Tuning a nanobody against a cyanobacterial UPF0033 protein

The target is a UPF0033 domain-containing protein from Cyanophyceae: MEARQPDQVLDLCGTPCPLNFIRCRLALETLASGQCLQVDLDPGEPEEMVVPGLRRDGHAVTVERLGPDRVRLLVICSGE

The starting nanobody, numbered sequentially along its chain, is: EVQLVESGGGLVQAGGSLRLSCVASGITIENLYMAWYRQPPGNERDWVATIFRDELWYADSVKGRFTVSRDNAKNTLYLQMNSLEPEDTATYYCWDFKREIWGQGTLVTVSS

This is the structural model for those sequences.
């Protein structure tokens, strides 16, 4: 599987809830349907809040663990 | 030119209430993520509350005491602060998340 080049990248490690979620929503507003947002987060509460929230908004979210202190989301904008 | 202008700060005794206003010009805030932050003396700015349409978020330290609201006709953001404590003493700022602009701030001093 080839690596997908994201259309926008956010590094939100260290950013607390709900500010991290708000930042993701704002970034997604600038993307068209099918475009990809890459987001890095702390594991734990940030991941547990942001992932379900973005899925509830209708976006497709894939989670990849990059290490013990970093997870990466690939978010496909739903366009809704 | 986009401007955010805070007002309503002042000196109040612990347990008291204040209502802060932030009048926006050059933008319409109805569908924007708008927030209140505060900067205690000698400290960094801390997030207080955010409003976006019908969604409201509050810092744990102010939940149940502060209410953020918006008057779209006046293009004005409000922060109702109740049950004030000395720890709430700070300069309060209005913030537009998208454009990343600040107002000039309004000072709230809560005396014991």
């Amino acid at each position: 599987m080839e690596a997908r080049q994201p259309d926008q990248v956010l590094d939100l490690c260290g950013t607390p809830c709900p500010l991290n979620f708000i930042r993701c929503r704002l970034a997604l507003e600038t993307l068209a349907s099918g475009q990809c947002l890459q987001v890095d987060l702390d594991p734990g509460e940030p991941e547990e809040m942001v992932v379900p929230g973005l899925r509830r908004d209708g976006h497709a979210v894939t989670v990849e663990r990059l290490g013990p202190d970093r997870v990466r989301l690939l978010v496909i904008c739903s366009g809704e | 030119e986009v401007q955010l202008v805070e007002s309503g700060g002042g000196l109040v005794q612990a347990g008291g209430s204040l209502r802060l206003s932030c009048v926006a010009s050059g933008i319409t805030i109805e569908n924007l993520y708008m927030a209140w932050y505060r900067q205690p003396p000698g400290n960094e700015r801390d997030w207080v509350a955010t409003i976006f349409r019908d969604e409201l978020w509050y810092a744990d330290s102010v939940k149940g005491r502060f209410t953020v609201s918006r008057d779209n006709a006046k293009n004005t953001l409000y922060l109702q602060m109740n049950s004030l404590e000395p720890e709430d003493t700070a300069t309060y700022y209005c913030w537009d998340f998208k454009r990343e602009i600040w107002g000039q701030g309004t000072l709230v001093t809560v005396s014991s």

All structures and outcomes here are computed predictions about the interface, not measurements.

The first step, W57F in the binder's CDR2, is likely a setback against the starting design, our initial reference. Trp57 rests against the target's Pro18 and Ile22, whereas the phenylalanine variant yields no reliable model of the complex. The smaller ring may cover too little of that nonpolar patch.

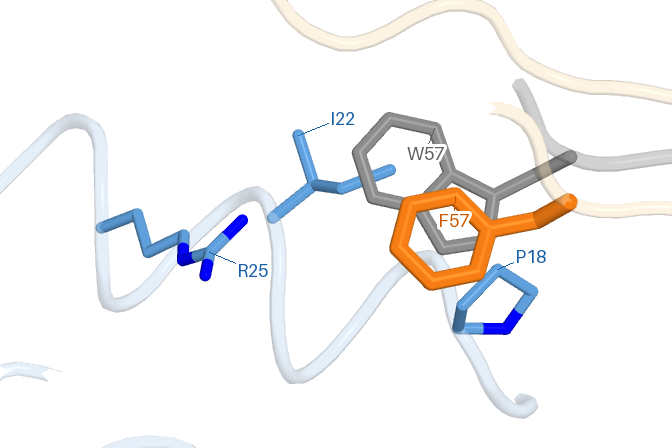
W57F near target Pro18, Ile22 and Arg25, with the old side chain gray, the new one orange and target residues blue. The close-ups each come from a single predicted structure, whose polar contacts are dashed; some don't hold up in repeat predictions, and the text doesn't count them.

With Y33R in CDR1 and F52Y in CDR2, predicted engagement of the target wanes. The binder's Tyr33 lies against target Ile22 and Leu26 and hydrogen bonds to Arg25, while its Phe52 only grazes that arginine. The variant cannot be placed with confidence. Swapping an aromatic ring for a positive charge beside Arg25 looks unfavourable, but this step cannot separate the two replacements.

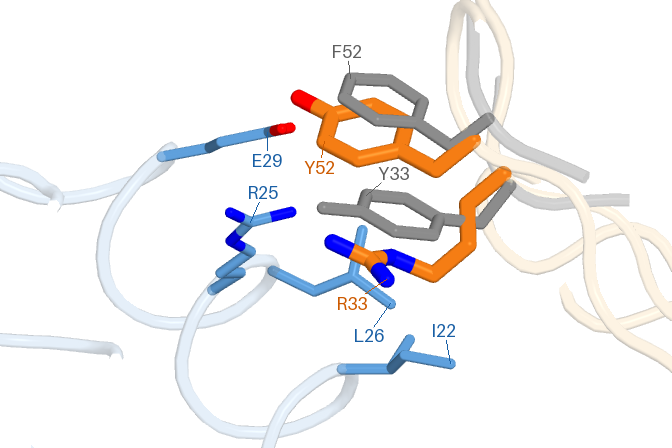
Y33R and F52Y overlaid on the earlier pose, with target Ile22, Arg25, Leu26 and Glu29.

The L32A variant, changed in CDR1, is predicted to bind more strongly, and it becomes the reference. Neither leucine nor alanine keeps a steady contact with the target, and the binder's Phe97 actually loses touch with target Leu26. The contacts don't explain the gain, though an indirect effect on the loop carrying Tyr33 is possible.

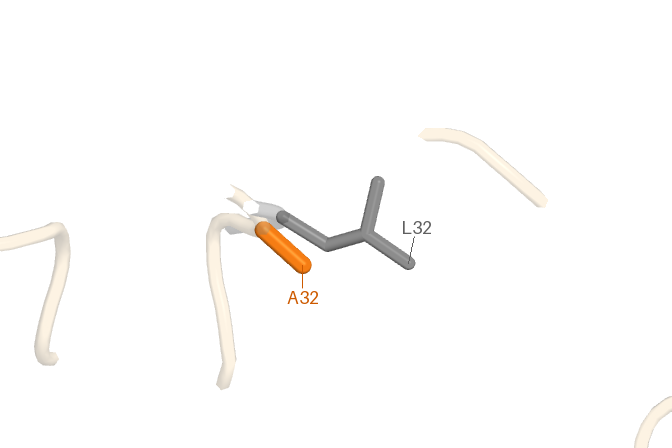
L32A, with no target residue close enough to draw.

Next comes F52M, a large predicted regression from the reference. Phe52 hardly reaches the target's Arg25, yet with methionine there is no dependable binding pose. Perhaps a rigid ring supports the neighbouring binder residues in a way that a flexible chain cannot.

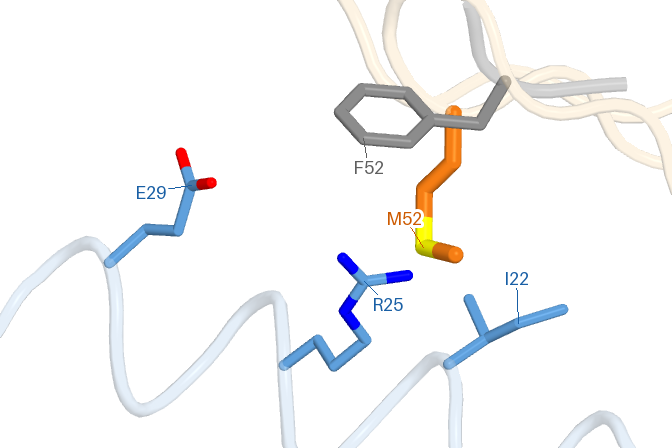
F52M near target Ile22, Arg25 and Glu29.

Under Y33F together with E55T in CDR2, interaction with the target is expected to be strongly disfavoured. In the reference, the binder's Tyr33 hydrogen bonds to target Arg25 and its Glu55 forms a salt bridge with the same residue. Phenylalanine lacks the hydroxyl and threonine lacks the charge, and no convincing complex emerges. Leaving the arginine without these partners is a plausible cause, though the share of each replacement is unknown.

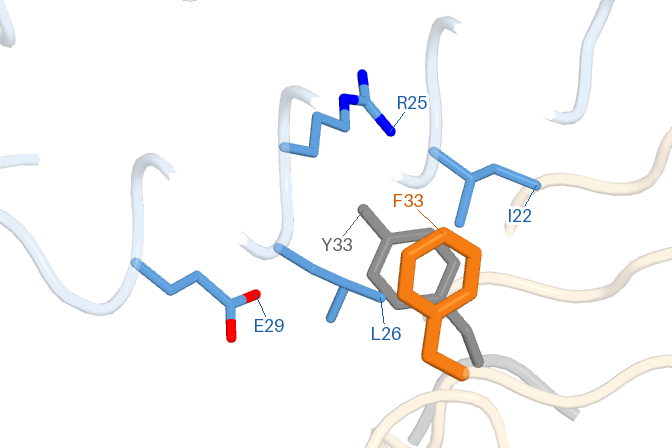
Y33F overlaid on the earlier pose, with target Ile22, Arg25, Leu26 and Glu29.

The sequence containing F97I, in CDR3, is predicted to bind much more tightly and takes over as the reference. Phe97 touches target Leu19 and Ile22, while isoleucine keeps only Ile22, but the surroundings rearrange. The binder's Trp95 now meets Leu19, and its Lys98 lies along Leu26 and forms a salt bridge with Glu29. Meanwhile binder Trp47 lets go of Leu19, and Thr50 and Trp57 let go of Ile22. My reading is that the compact, branched side chain lets more of CDR3 settle against the helical surface.

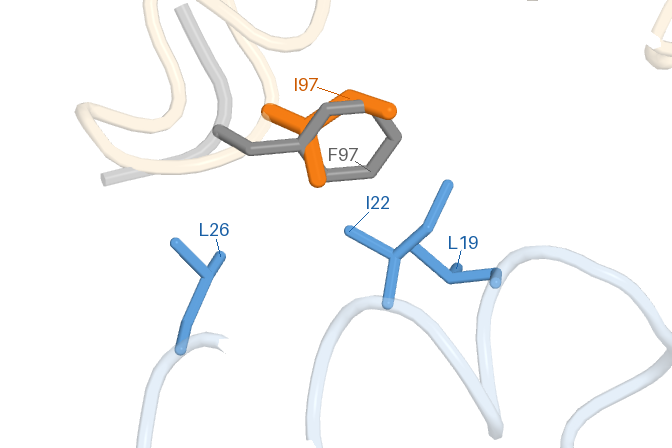
F97I near target Leu19, Ile22 and Leu26.

W57Y is likely a major setback. In the current reference, Trp57 sits against the target's Pro18 and Phe21, and with tyrosine the pose becomes uncertain. As with phenylalanine, aromatic character alone seems insufficient, which points to the breadth or shape of tryptophan's fused rings.

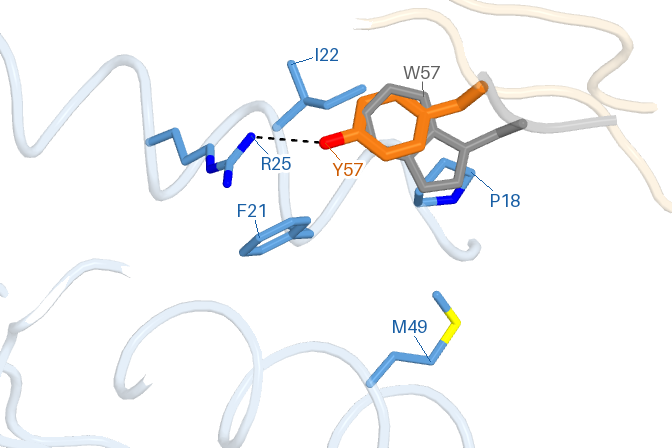
W57Y near target Pro18, Phe21, Ile22, Arg25 and Met49.

Modelled engagement by the Y33Q variant falls sharply. Glutamine can form hydrogen bonds, but it has no flat ring to lay against target Ile22 and Leu26 as Tyr33 does, and the model finds no trustworthy placement. This replacement comes alone, so it shows that the prediction depends on position 33 itself.

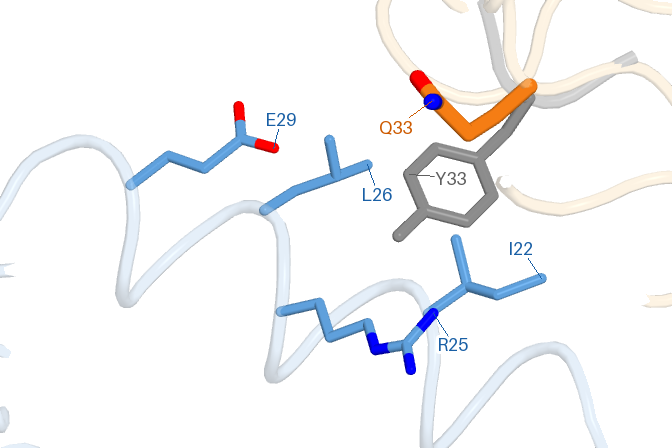
Y33Q overlaid on the earlier pose, with target Ile22, Arg25, Leu26 and Glu29.

The variant combining M34I in CDR1 with F52Y is expected to bind more strongly, and both replacements join the reference. Position 34 has no lasting target contact before or after, and Tyr52 brushes target Arg25 as lightly as phenylalanine does. Elsewhere, the binder's Ile97 picks up Leu19, while its Lys98 loses the salt bridge to Glu29. A subtle reseating may be responsible, and neither replacement can take the credit alone. Since tyrosine is tolerated at 52 here, Y33R looks the likelier culprit in the earlier pairing.

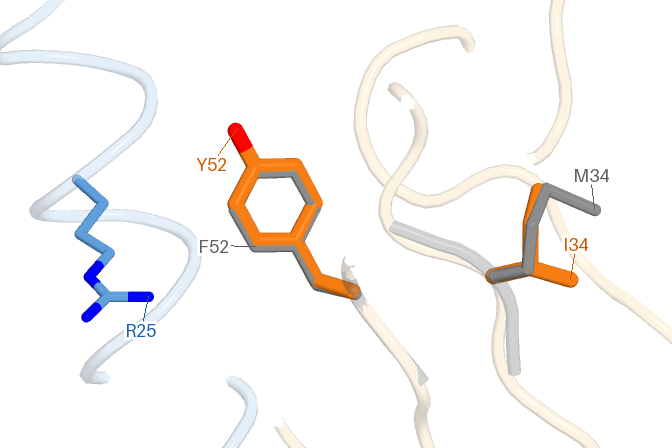
F52Y and M34I, with target Arg25.

For Y33G, the prediction is a steep drop from the reference. Glycine removes the whole side chain that covers target Ile22 and Leu26 and bonds to Arg25, and no credible pose remains. It presumably leaves a gap in the interface and may also loosen CDR1.

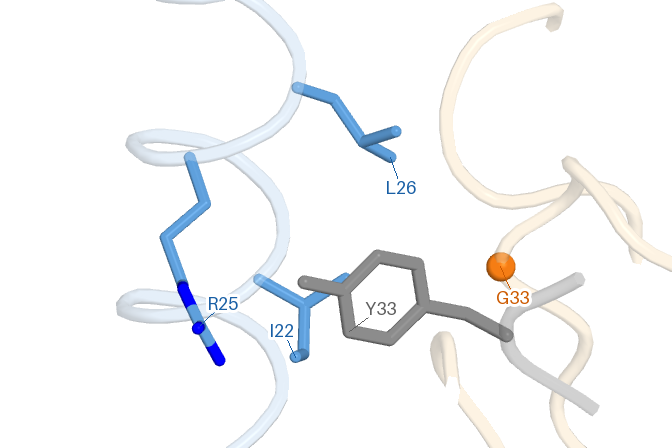
Y33G near target Ile22, Arg25 and Leu26.

With Y33F and E55D, binding is expected to be heavily disfavoured. This pair keeps the ring at 33 and the negative charge at 55, yet the variant has no well-defined pose. The hydroxyl available to target Arg25 is gone, and aspartate may be too short to reproduce Glu55's salt bridge. Either could matter, since neither is tested alone.

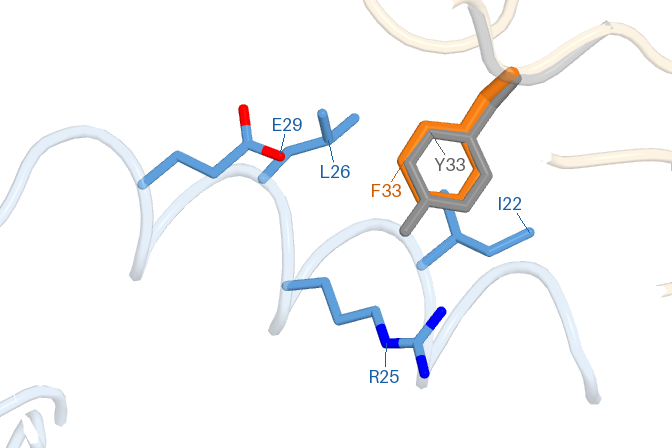
Y33F overlaid on the earlier pose, with target Ile22, Arg25, Leu26 and Glu29.

The sequence containing I97F, which restores the original residue, is predicted to bind far more loosely. Phenylalanine touches target Leu19 and Ile22 just as isoleucine does. However, binder Trp47 returns to Leu19, Thr50 returns to Ile22, and Lys98 comes off Leu26. This partial return to the old arrangement supports the idea that position 97 governs how the binder sits, and shows that regaining contacts need not help.

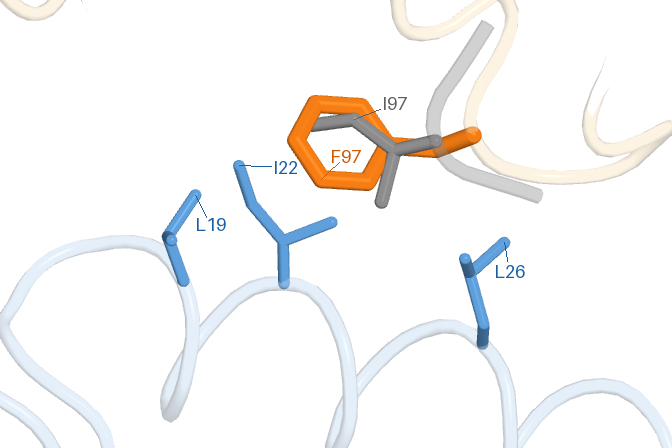
I97F near target Leu19, Ile22 and Leu26.

W57F, now tried on the updated reference, is likely a severe setback. Trp57's contact with target Pro18 and Phe21 again gives way to an unreliable pose. The replacements accepted so far do not appear to relieve the need for the larger ring system.

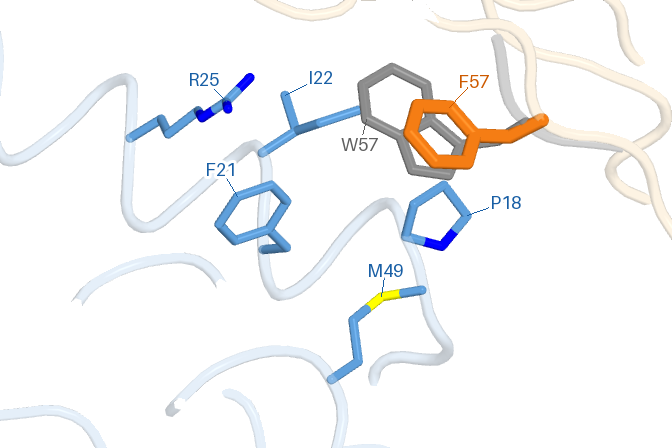
W57F overlaid on the earlier pose, with target Pro18, Phe21, Ile22, Arg25 and Met49.

With A32S, predicted engagement stays about the same, so the reference keeps alanine. Neither residue holds a steady contact with the target. Together with L32A, this suggests that a small side chain suits the position and that a little polarity makes little difference.

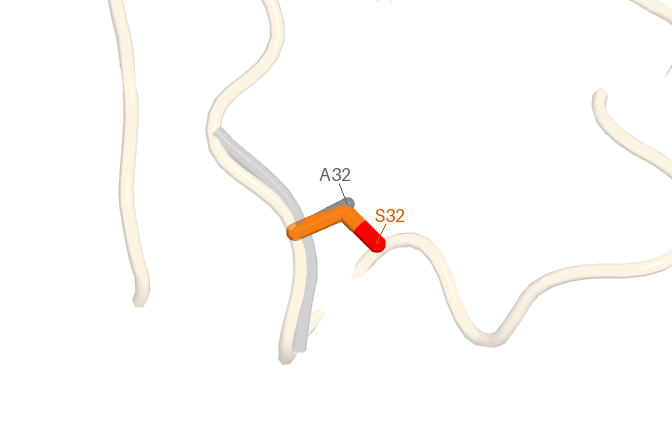
A32S, with no target residue near enough to show.

The W57E variant is predicted to bind much less strongly. It puts a charged group where tryptophan covers the target's nonpolar Pro18 and Phe21, and the complex can no longer be modelled with confidence. Any attraction to nearby Arg25 apparently fails to make up for the lost surface.

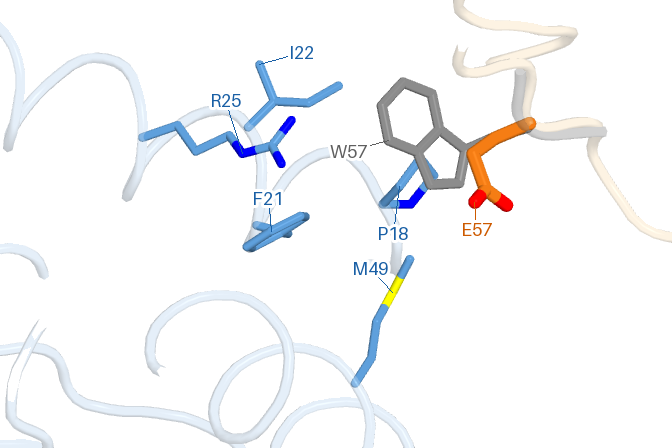
W57E near target Pro18, Phe21, Ile22, Arg25 and Met49.

I97W comes out as a large computed regression from the reference. Ile97 fits against target Leu19 and Ile22, whereas tryptophan gives no secure pose. Given the result with phenylalanine, a bulky aromatic seems a poor match for this space.

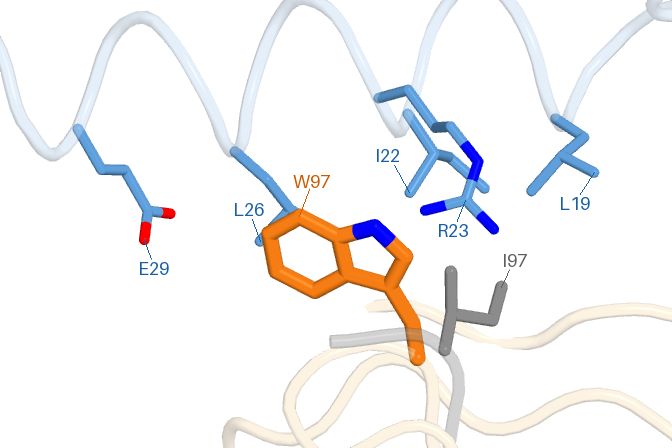
I97W overlaid on the earlier pose, with target Leu19, Ile22, Arg23, Leu26 and Glu29.

Under Y33R plus I97L, the interaction is predicted to be strongly disfavoured. Both of the original side chains lean on target Ile22, with Tyr33 also reaching Arg25 and Leu26 and Ile97 reaching Leu19. The variant's placement is uncertain. Arginine facing Arg25 is again a suspect, but the pair does not reveal what leucine contributes.

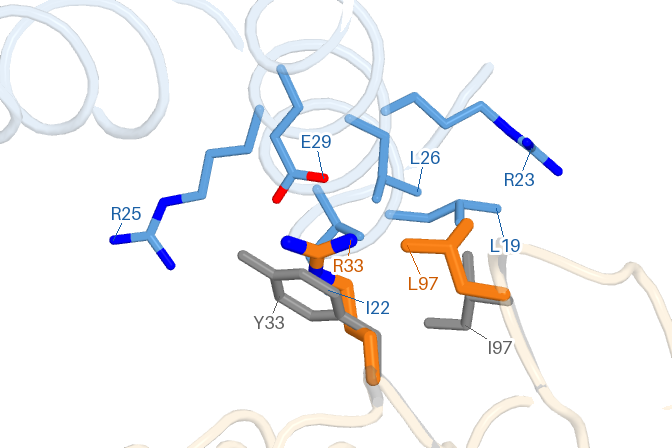
I97L and Y33R overlaid on the earlier pose, with target Leu19, Ile22, Arg23, Arg25, Leu26 and Glu29.

The sequence containing I97L alone is modelled as binding much more loosely. Leucine still touches target Leu19 and Ile22, so the contacts don't account for the loss. Because it is an isomer of isoleucine, shape is the likely issue: branching next to the backbone may give a fit that leucine, phenylalanine and tryptophan all miss.

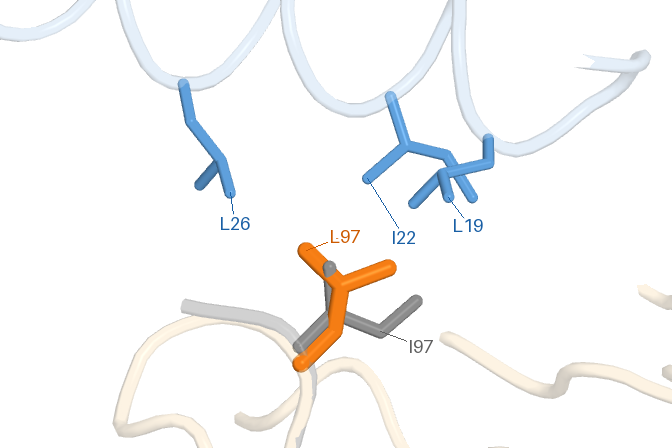
I97L near target Leu19, Ile22 and Leu26.

The best design overall carries L32A, M34I, F52Y and F97I. It has a confidently modelled interface and is predicted to bind far better than the start.

Its sequence is: EVQLVESGGGLVQAGGSLRLSCVASGITIENAYIAWYRQPPGNERDWVATIYRDELWYADSVKGRFTVSRDNAKNTLYLQMNSLEPEDTATYYCWDIKREIWGQGTLVTVSS

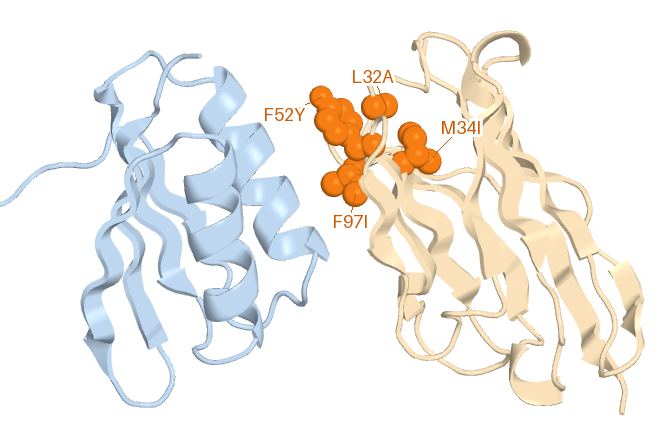
The final complex, with the target pale blue, the binder pale orange and side chains that differ from the start as orange spheres.

For this target, the predictions favour a binder that covers the nonpolar helical patch of Pro18, Leu19, Phe21, Ile22 and Leu26 while giving Arg25 polar partners. On the binder, that means tyrosine at 33, with its ring against Ile22 and Leu26 and a hydrogen bond to Arg25, tryptophan at 57 over Pro18 and Phe21, and isoleucine at 97 against Leu19 and Ile22. Glu55 supplies the salt bridge to Arg25 and is worth keeping, although it is only ever replaced alongside Tyr33.

In the final model, binder Trp47 also meets target Pro18, Trp95 meets Leu19, Lys98 lies along Leu26, and Glu100 forms a salt bridge with Arg23, but none of these is tested by replacement. Around the main contacts, the predictions favour a small residue at 32 and an aromatic at 52, with Ile34 and Tyr52 supported as a pair. They argue against giving up the tyrosine at 33, putting a smaller ring or an acid at 57, using methionine at 52, or filling 97 with an aromatic or even leucine.